Designing a nanobody against a bacterial four helix bundle protein

How does a binder cover a greasy patch that is ringed with charges? The target, a bacterial four helix bundle protein, offers a site where phenylalanine, methionine and isoleucine side chains lie among lysines and an arginine, beside an acidic stretch near the N terminus. A binder has to bury the nonpolar surface while leaving the charged groups either in water or paired with a partner.

Target sequence: MEYQDIDERTFKFSVRVIKMVLCLPNNVASWKIGGQVISSSTSINSNIVHARAGISKKDFVNHMRIALKEGKETKRWLEMIVAANLMNFKRLELLIKESNEIICILVTIIKKSIKSKY

Starting nanobody (VHH) sequence: QVQLVESGGGLVQPGGSLRLSCAASGFTFSSYAMGWFRQDPGKEREFVAALGSSGRSAAYADSVKGRFTISRDNAKNTLYLQMNNPKPEDTAVYYCARAAVNIAVRHRELYDYWGQGTQVTVSS

Computed backbone of the complex, before any changes:
Amino acid sequence: MEYQDIDERTFKFSVRVIKMVLCLPNNVASWKIGGQVISSSTSINSNIVHARAGISKKDFVNHMRIALKEGKETKRWLEMIVAANLMNFKRLELLIKESNEIICILVTIIKKSIKSKY
Amino acid sequence: QVQLVESGGGLVQPGGSLRLSCAASGFTFSSYAMGWFRQDPGKEREFVAALGSSGRSAAYADSVKGRFTISRDNAKNTLYLQMNNPKPEDTAVYYCARAAVNIAVRHRELYDYWGQGTQVTVSS
């Protein structure tokens, strides 16, 4: 059984969000909200990449905290898309579930990083 | 408990190749990112390469990129470092390490367990 790394998982999640946005109705609300959720979701992965490249544990934790913030924002945007009837919940259910799982993983990574010995 | 045992070190000529192995036990190997570090006498351990738990997400120090390849076999609980075209400056003790987080990280303080090391000497 192959375990998926969080940087790969967040990359794939961002691609799923982009593909979802391409399916939104062709109107100004969809363009604006779609742009926001693409930005926040891609920023999750981007900050994980920066965290990996960090020169210190402090830099790692800081970038991971930004990634977590972006994950929570992405979940809020996905919920707003449903609430505004731009896409029904059934179509977004798995994507929202994935956003929750990513948030939980990021919380766990941050906790472990703060508690690591040294 | 957690144990990391490096092997495969030795003497190699410049331009040759050498493969290091790290046998892991005492933990669920497939759940952890792993790394290779190296150390010259009197210097601090420096990052060489890291690999995510799935074996697909790798990071390399600039000095070894394109020459060294990190890989893993999760069925055998083994981490590898393929050293191609080694240079005299690659001479060091090489250490296998387990990351405290499931990301292929560069900073040594994010690694919680270390092997005893294996000597690699690149003849000048």

Every structure and outcome here comes from calculation, with nothing measured at the bench. Residues are numbered sequentially along each chain, not by an antibody scheme.

In the starting model, the binder's CDR2 makes polar contacts with target Asp5, Asp7, Glu8 and Arg52. Its CDR3 sets Ile103 among target Ile6, Phe60, Met64 and Ile109. Each step modifies the working design, meaning the best one so far, and is compared with it. Replacements carry forward only where stated.

What happens with A104D in CDR3?

Prediction: A104D is disfavored by the calculation. Binder Ala104 hydrogen bonds through its backbone to target Arg52, whereas the variant cannot be placed reliably on the target. Although aspartate can pair with arginine, there may be too little room or water here for a carboxylate.

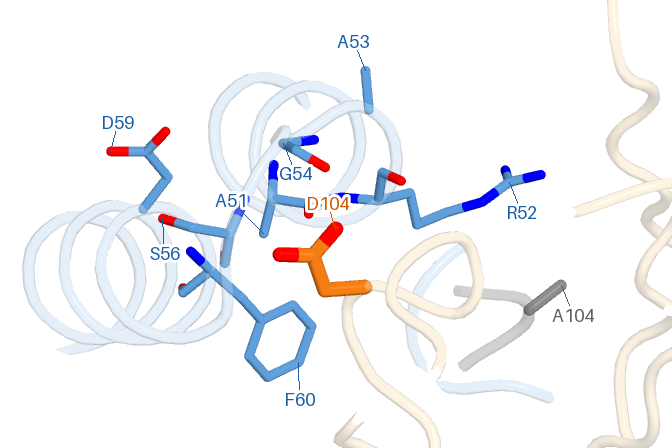
A104D is shown with the old side chain in gray, the new one in orange, and target residues including Arg52, Asp59 and Phe60 in blue. The close-ups each come from a single predicted structure, whose polar contacts are dashed; the text goes by what most predictions agree on, which may be fewer bonds.

How does G52A in CDR2 fare?

Prediction: G52A scores below the working design. Binder Gly52 only grazes target Asp5, yet adding a methyl group leaves the complex uncertain. The loop may need glycine's small size or its unusual backbone angles.

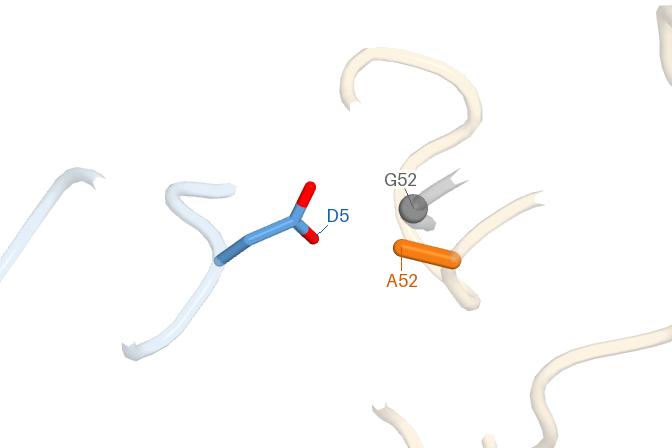
G52A is shown beside target Asp5.

And G52E at the same position?

Prediction: G52E is also disfavored. The glycine's faint contact with target Asp5 gives way to no dependable binding arrangement. Repulsion from target Asp5 and Asp7 could contribute, but neutral alanine loses too, so crowding or backbone strain is the simpler inference.

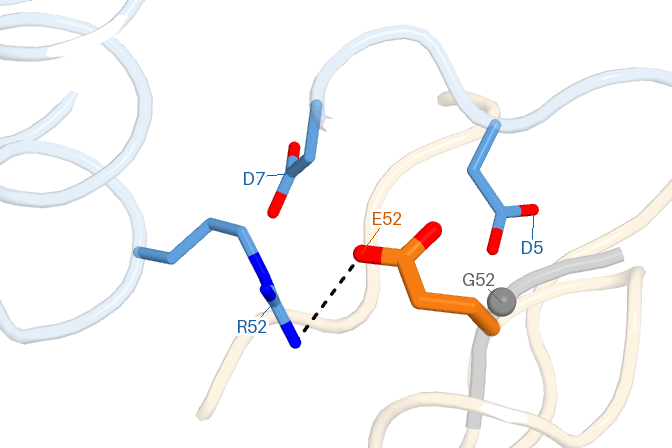
G52E appears with target Asp5, Asp7 and Arg52.

What comes of S53A+A100I+E109R, spanning CDR2 and CDR3?

Prediction: The combination scores below the working design. Binder Ser53 hydrogen bonds to target Asp5 through both backbone and side chain, while Ala100 brushes target Lys112 and Glu109 brushes target Lys57, Ser116 and Lys117. The variant has no trustworthy placement. An arginine near lysines could be costly, but this step cannot separate the three replacements.

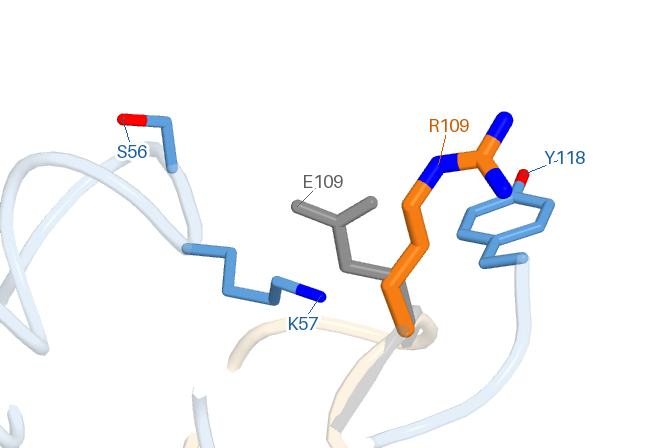
E109R is drawn with target Ser56, Lys57 and Tyr118.

What does L110F do in CDR3?

Prediction: The calculation disfavors L110F. Binder Leu110 rests against target Lys57 and Phe60, and with phenylalanine the model finds no convincing fit. Both side chains are nonpolar, which suggests that the larger, flat ring is the wrong shape for this space.

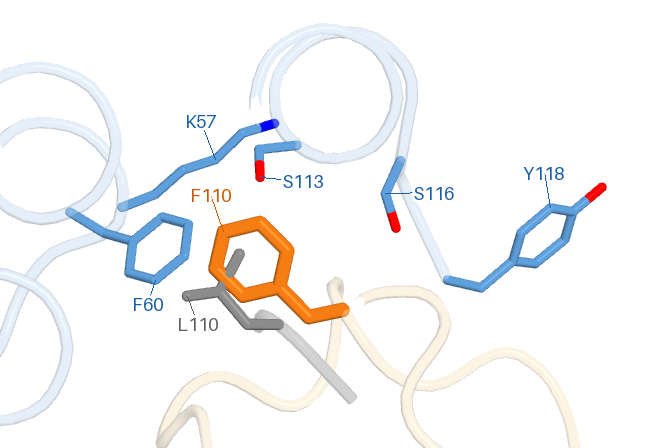
L110F is shown among target Lys57, Phe60, Ser113 and Tyr118.

How does R56N+A58Y+V105W compare?

Prediction: It scores below the working design. In CDR2, binder Arg56 forms a salt bridge with target Glu8, and the Ala58 backbone bonds to target Arg52. In CDR3, Val105 leans on target Phe60. Removing the charge and adding two bulky rings leaves the docking unresolved, and any of these changes could be responsible.

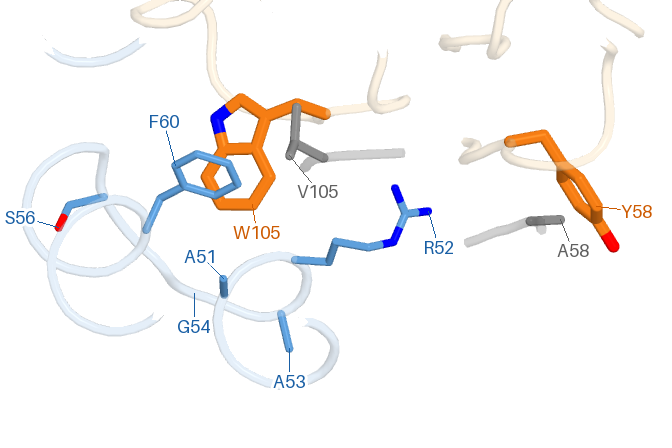
V105W and A58Y appear with target Arg52, Ala53, Ser56 and Phe60.

What is the effect of H107P in CDR3?

Prediction: H107P is strongly favored and enters the working design. Binder His107 lies against target Ile55 and Ser56 and hydrogen bonds to the Ile55 backbone. Proline gives up that bond, keeps both neighbors and also reaches target Lys57. Elsewhere, binder Ser30 meets target Tyr3, and binder Arg56 is no longer close to the like charge of target Lys12. A nonpolar side chain may suit this surface better than histidine, and proline might also steady the loop.

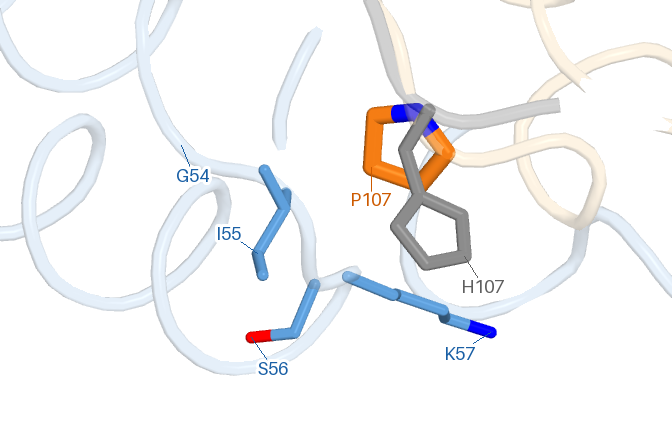
H107P is shown against target Gly54, Ile55, Ser56 and Lys57.

Where does S57T+P107Y+L110T lead?

Prediction: This set is disfavored. The nanobody docks differently, with CDR2 residue 57 trading hydrogen bonds to target Asp7 and Arg52 for contact with target Tyr3. Binder Tyr107 lies on target Asp7, Arg52 and Phe60, bonding to Asp7. Binder Thr110 only skims the surface, whereas leucine sits against target Lys57, Phe60 and Ser113. The new contacts apparently do not repay those lost.

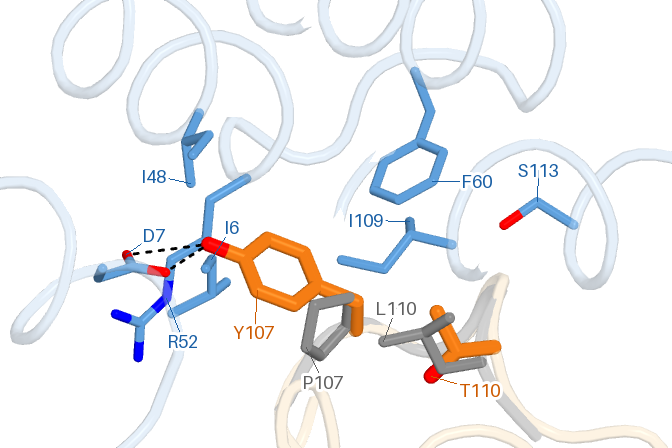
P107Y and L110T are drawn with target Asp7, Arg52, Phe60 and Ser113.

What about S30N+N102H+L110Q, in CDR1 and CDR3?

Prediction: It scores far below the working design. Beforehand, binder Ser30 contacts target Tyr3, Asn102 grazes target Ile6, and Leu110 covers target Lys57, Phe60 and Ser113. Afterward, no reliable complex emerges. A polar amide in place of leucine is a plausible cost, though it is not tested alone.

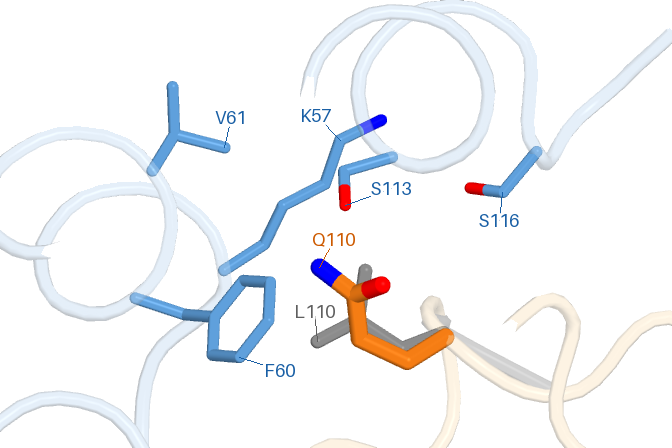
L110Q appears with target Lys57, Phe60, Val61 and Ser113.

How does R106P in CDR3 turn out?

Prediction: R106P is disfavored by the calculation. Binder Arg106 rests on target Ala53, while proline makes only glancing contact with target Phe60. Binder Phe47 picks up Ala53 and binder Ile103 reaches target Ile48. However, CDR2 loses hydrogen bonds to target Asp5 and Asp7, binder Ser30 leaves target Tyr3, and binder Arg56 again approaches target Lys12. The cost seems to be spread across the interface.

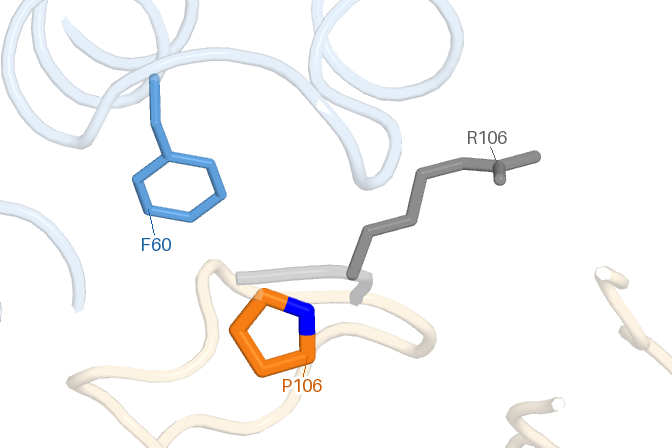
R106P is shown near target Phe60.

What follows from S53L in CDR2?

Prediction: S53L scores above the working design and is kept. Leucine loses the serine's side-chain hydrogen bond to target Asp5, retains the backbone bond, and settles against target Tyr3. Binder Ser57 also gains contact with Asp5, and binder Arg106 bonds to the backbone of target Arg52. Covering the tyrosine is probably worth more than a hydroxyl bond that water can replace.

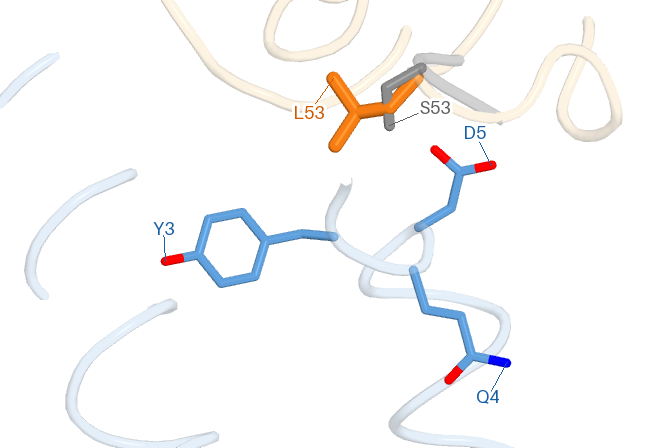
S53L is drawn beside target Tyr3, Gln4 and Asp5.

How does the neighboring S54K fare?

Prediction: The calculation disfavors S54K. Binder Ser54 hydrogen bonds to target Asp5, whereas lysine lies along target Tyr3 and Gln4 and forms no salt bridge. Even beside an acidic stretch, a short, well placed hydroxyl appears more useful than a long, flexible cation.

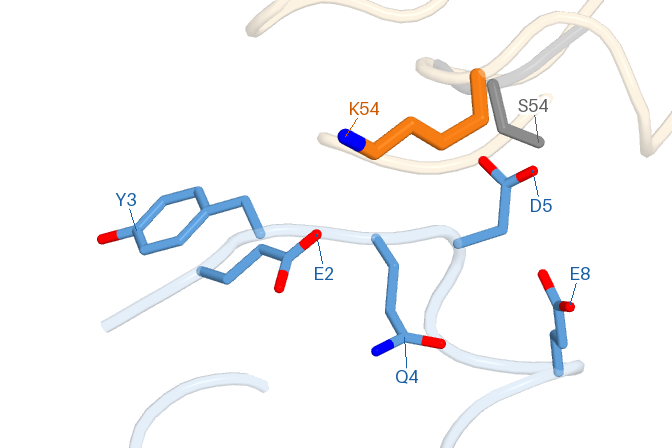
S54K appears with target Tyr3, Gln4, Asp5 and Glu8.

What does R108A do in CDR3?

Prediction: R108A scores about level with the working design and is not adopted. Binder Arg108 only brushes target Tyr118, and alanine makes no lasting contact. Binder Pro107 also slips away from target Lys57. Neither contact seems to matter much in this arrangement.

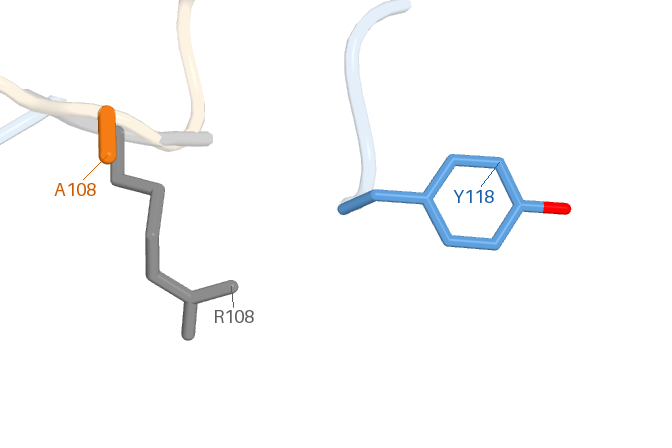
R108A is shown with target Tyr118.

What happens with P107L?

Prediction: P107L is neither favored nor disfavored, so proline stays. Leucine still rests on target Ile55 and Ser56 but misses Lys57. Binder Ala58 and Arg106 lose their hydrogen bonds to target Arg52, and Arg106 leaves target Ala53. Since leucine does about as well, the earlier gain over histidine probably owes more to nonpolar contact than to proline's rigidity.

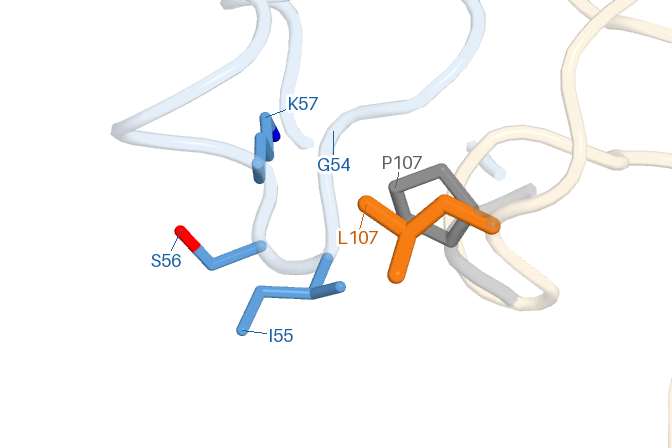
P107L is drawn against target Gly54, Ile55, Ser56 and Lys57.

What comes of A104P+R106P+E109G, all in CDR3?

Prediction: The trio is strongly disfavored. Binder residue 104 goes from grazing target Arg52 to lying against target Asp5 and Asp7. Pro106 gives up the arginine's contacts with target Arg52 and Ala53 and scarcely reaches Phe60. Binder Glu109, which by now rests on target Lys57 and Tyr118 and bonds through its backbone to target Ser116, becomes a glycine with only faint contacts. Two more prolines may constrain the loop too much for it to make up these losses.

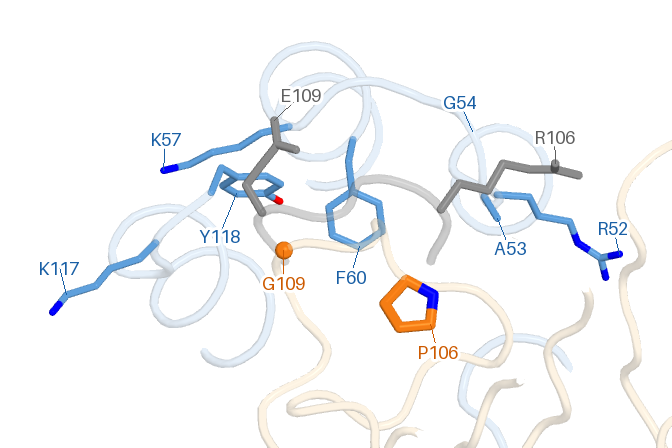
E109G and R106P appear with target Arg52, Lys57, Phe60 and Tyr118.

And V105G+R106P+E109G, in the same loop?

Prediction: This combination is favored, and all three replacements join the working design. The nanobody shifts on the target. Gly105 largely gives up the valine's contact with target Phe60, while Pro106 leaves target Arg52 and Ala53 to sit against Ser56 and Phe60. Gly109 loses the glutamate's contacts and just brushes target Lys112. Binder Ser31 gains target Tyr3, and binder Leu53 spreads over target Gln4 and Asp5, although binder Ala58 loses its bond to target Arg52.

R106P is disfavored alone and with A104P+E109G, so its surroundings matter. One reading is that removing the valine gives proline the room and backbone freedom to reach Phe60, but V105G is not tested by itself.

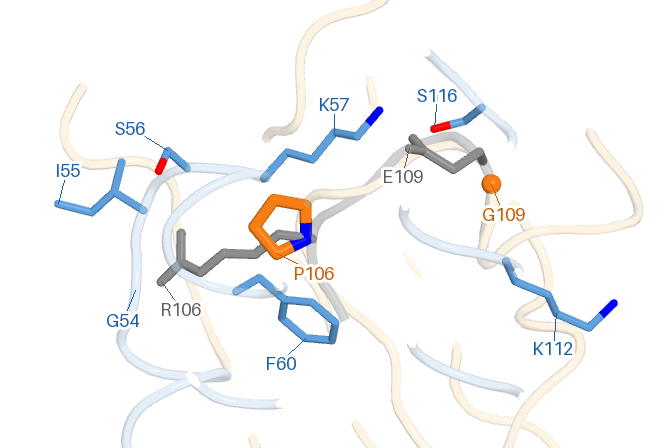
R106P and E109G are shown with target Ser56, Lys57, Phe60 and Lys112.

What is the effect of A100S in CDR3?

Prediction: A100S scores above the working design and is retained. Binder Ala100 simply rests against target Lys112, while serine hydrogen bonds to it. The hydroxyl likely gives this charged residue a partner at little cost in space.

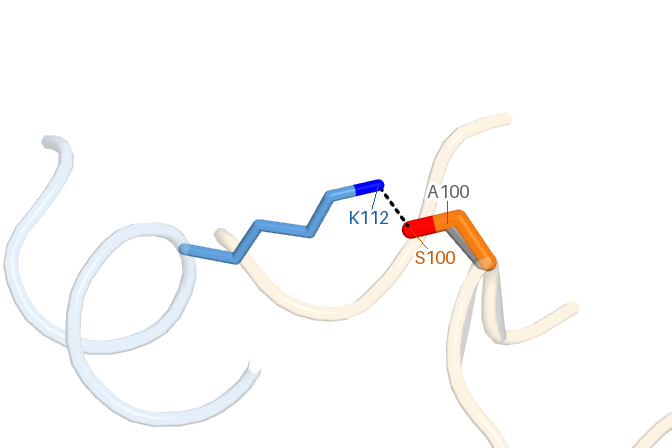
A100S is drawn beside target Lys112.

The best design overall carries S53L+A100S+V105G+R106P+H107P+E109G. It scores far above the starting nanobody, and its complex is predicted with confidence.

Final sequence: QVQLVESGGGLVQPGGSLRLSCAASGFTFSSYAMGWFRQDPGKEREFVAALGLSGRSAAYADSVKGRFTISRDNAKNTLYLQMNNPKPEDTAVYYCARASVNIAGPPRGLYDYWGQGTQVTVSS

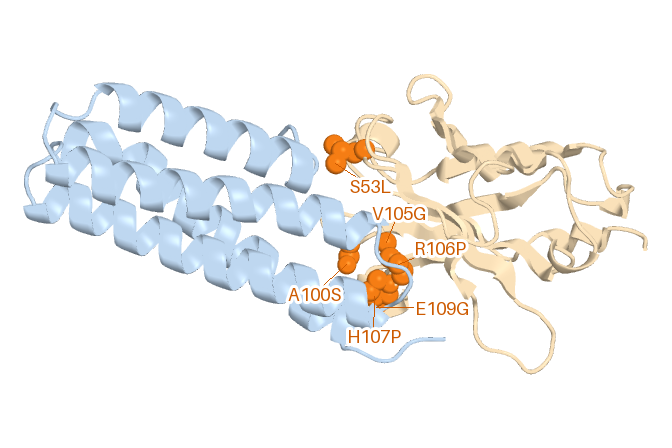
The whole final complex is shown with the target in pale blue, the binder in pale orange, and the side chains that differ from the start as orange spheres.

What does this target want from a binder?

The predictions favor a nonpolar CDR3 center built from moderately sized side chains. Binder Ile103 sits among target Ile6, Phe60, Met64 and Ile109, while binder Pro106, Pro107 and Leu110 gather around Phe60. Position 107 does about equally well with proline or leucine where they are compared, and proline at 106 is favored only in the company of glycines at 105 and 109.

Around that center, they favor leucine at binder position 53 against target Tyr3, and small hydroxyl side chains facing charges: binder Ser54 with target Asp5 and Glu8, Ser57 with target Asp7, and Ser100 with target Lys112. Binder Arg56 keeps its modelled salt bridge to target Glu8, though its contribution is never isolated.

The calculations argue against replacing binder Gly52 with alanine or glutamate, and against aspartate at 104, lysine at 54 or phenylalanine at 110. Polar replacements at 110 are also suspect, although they appear only in combinations. Adding a charge merely because the target has an opposite one nearby brings no predicted benefit in these steps.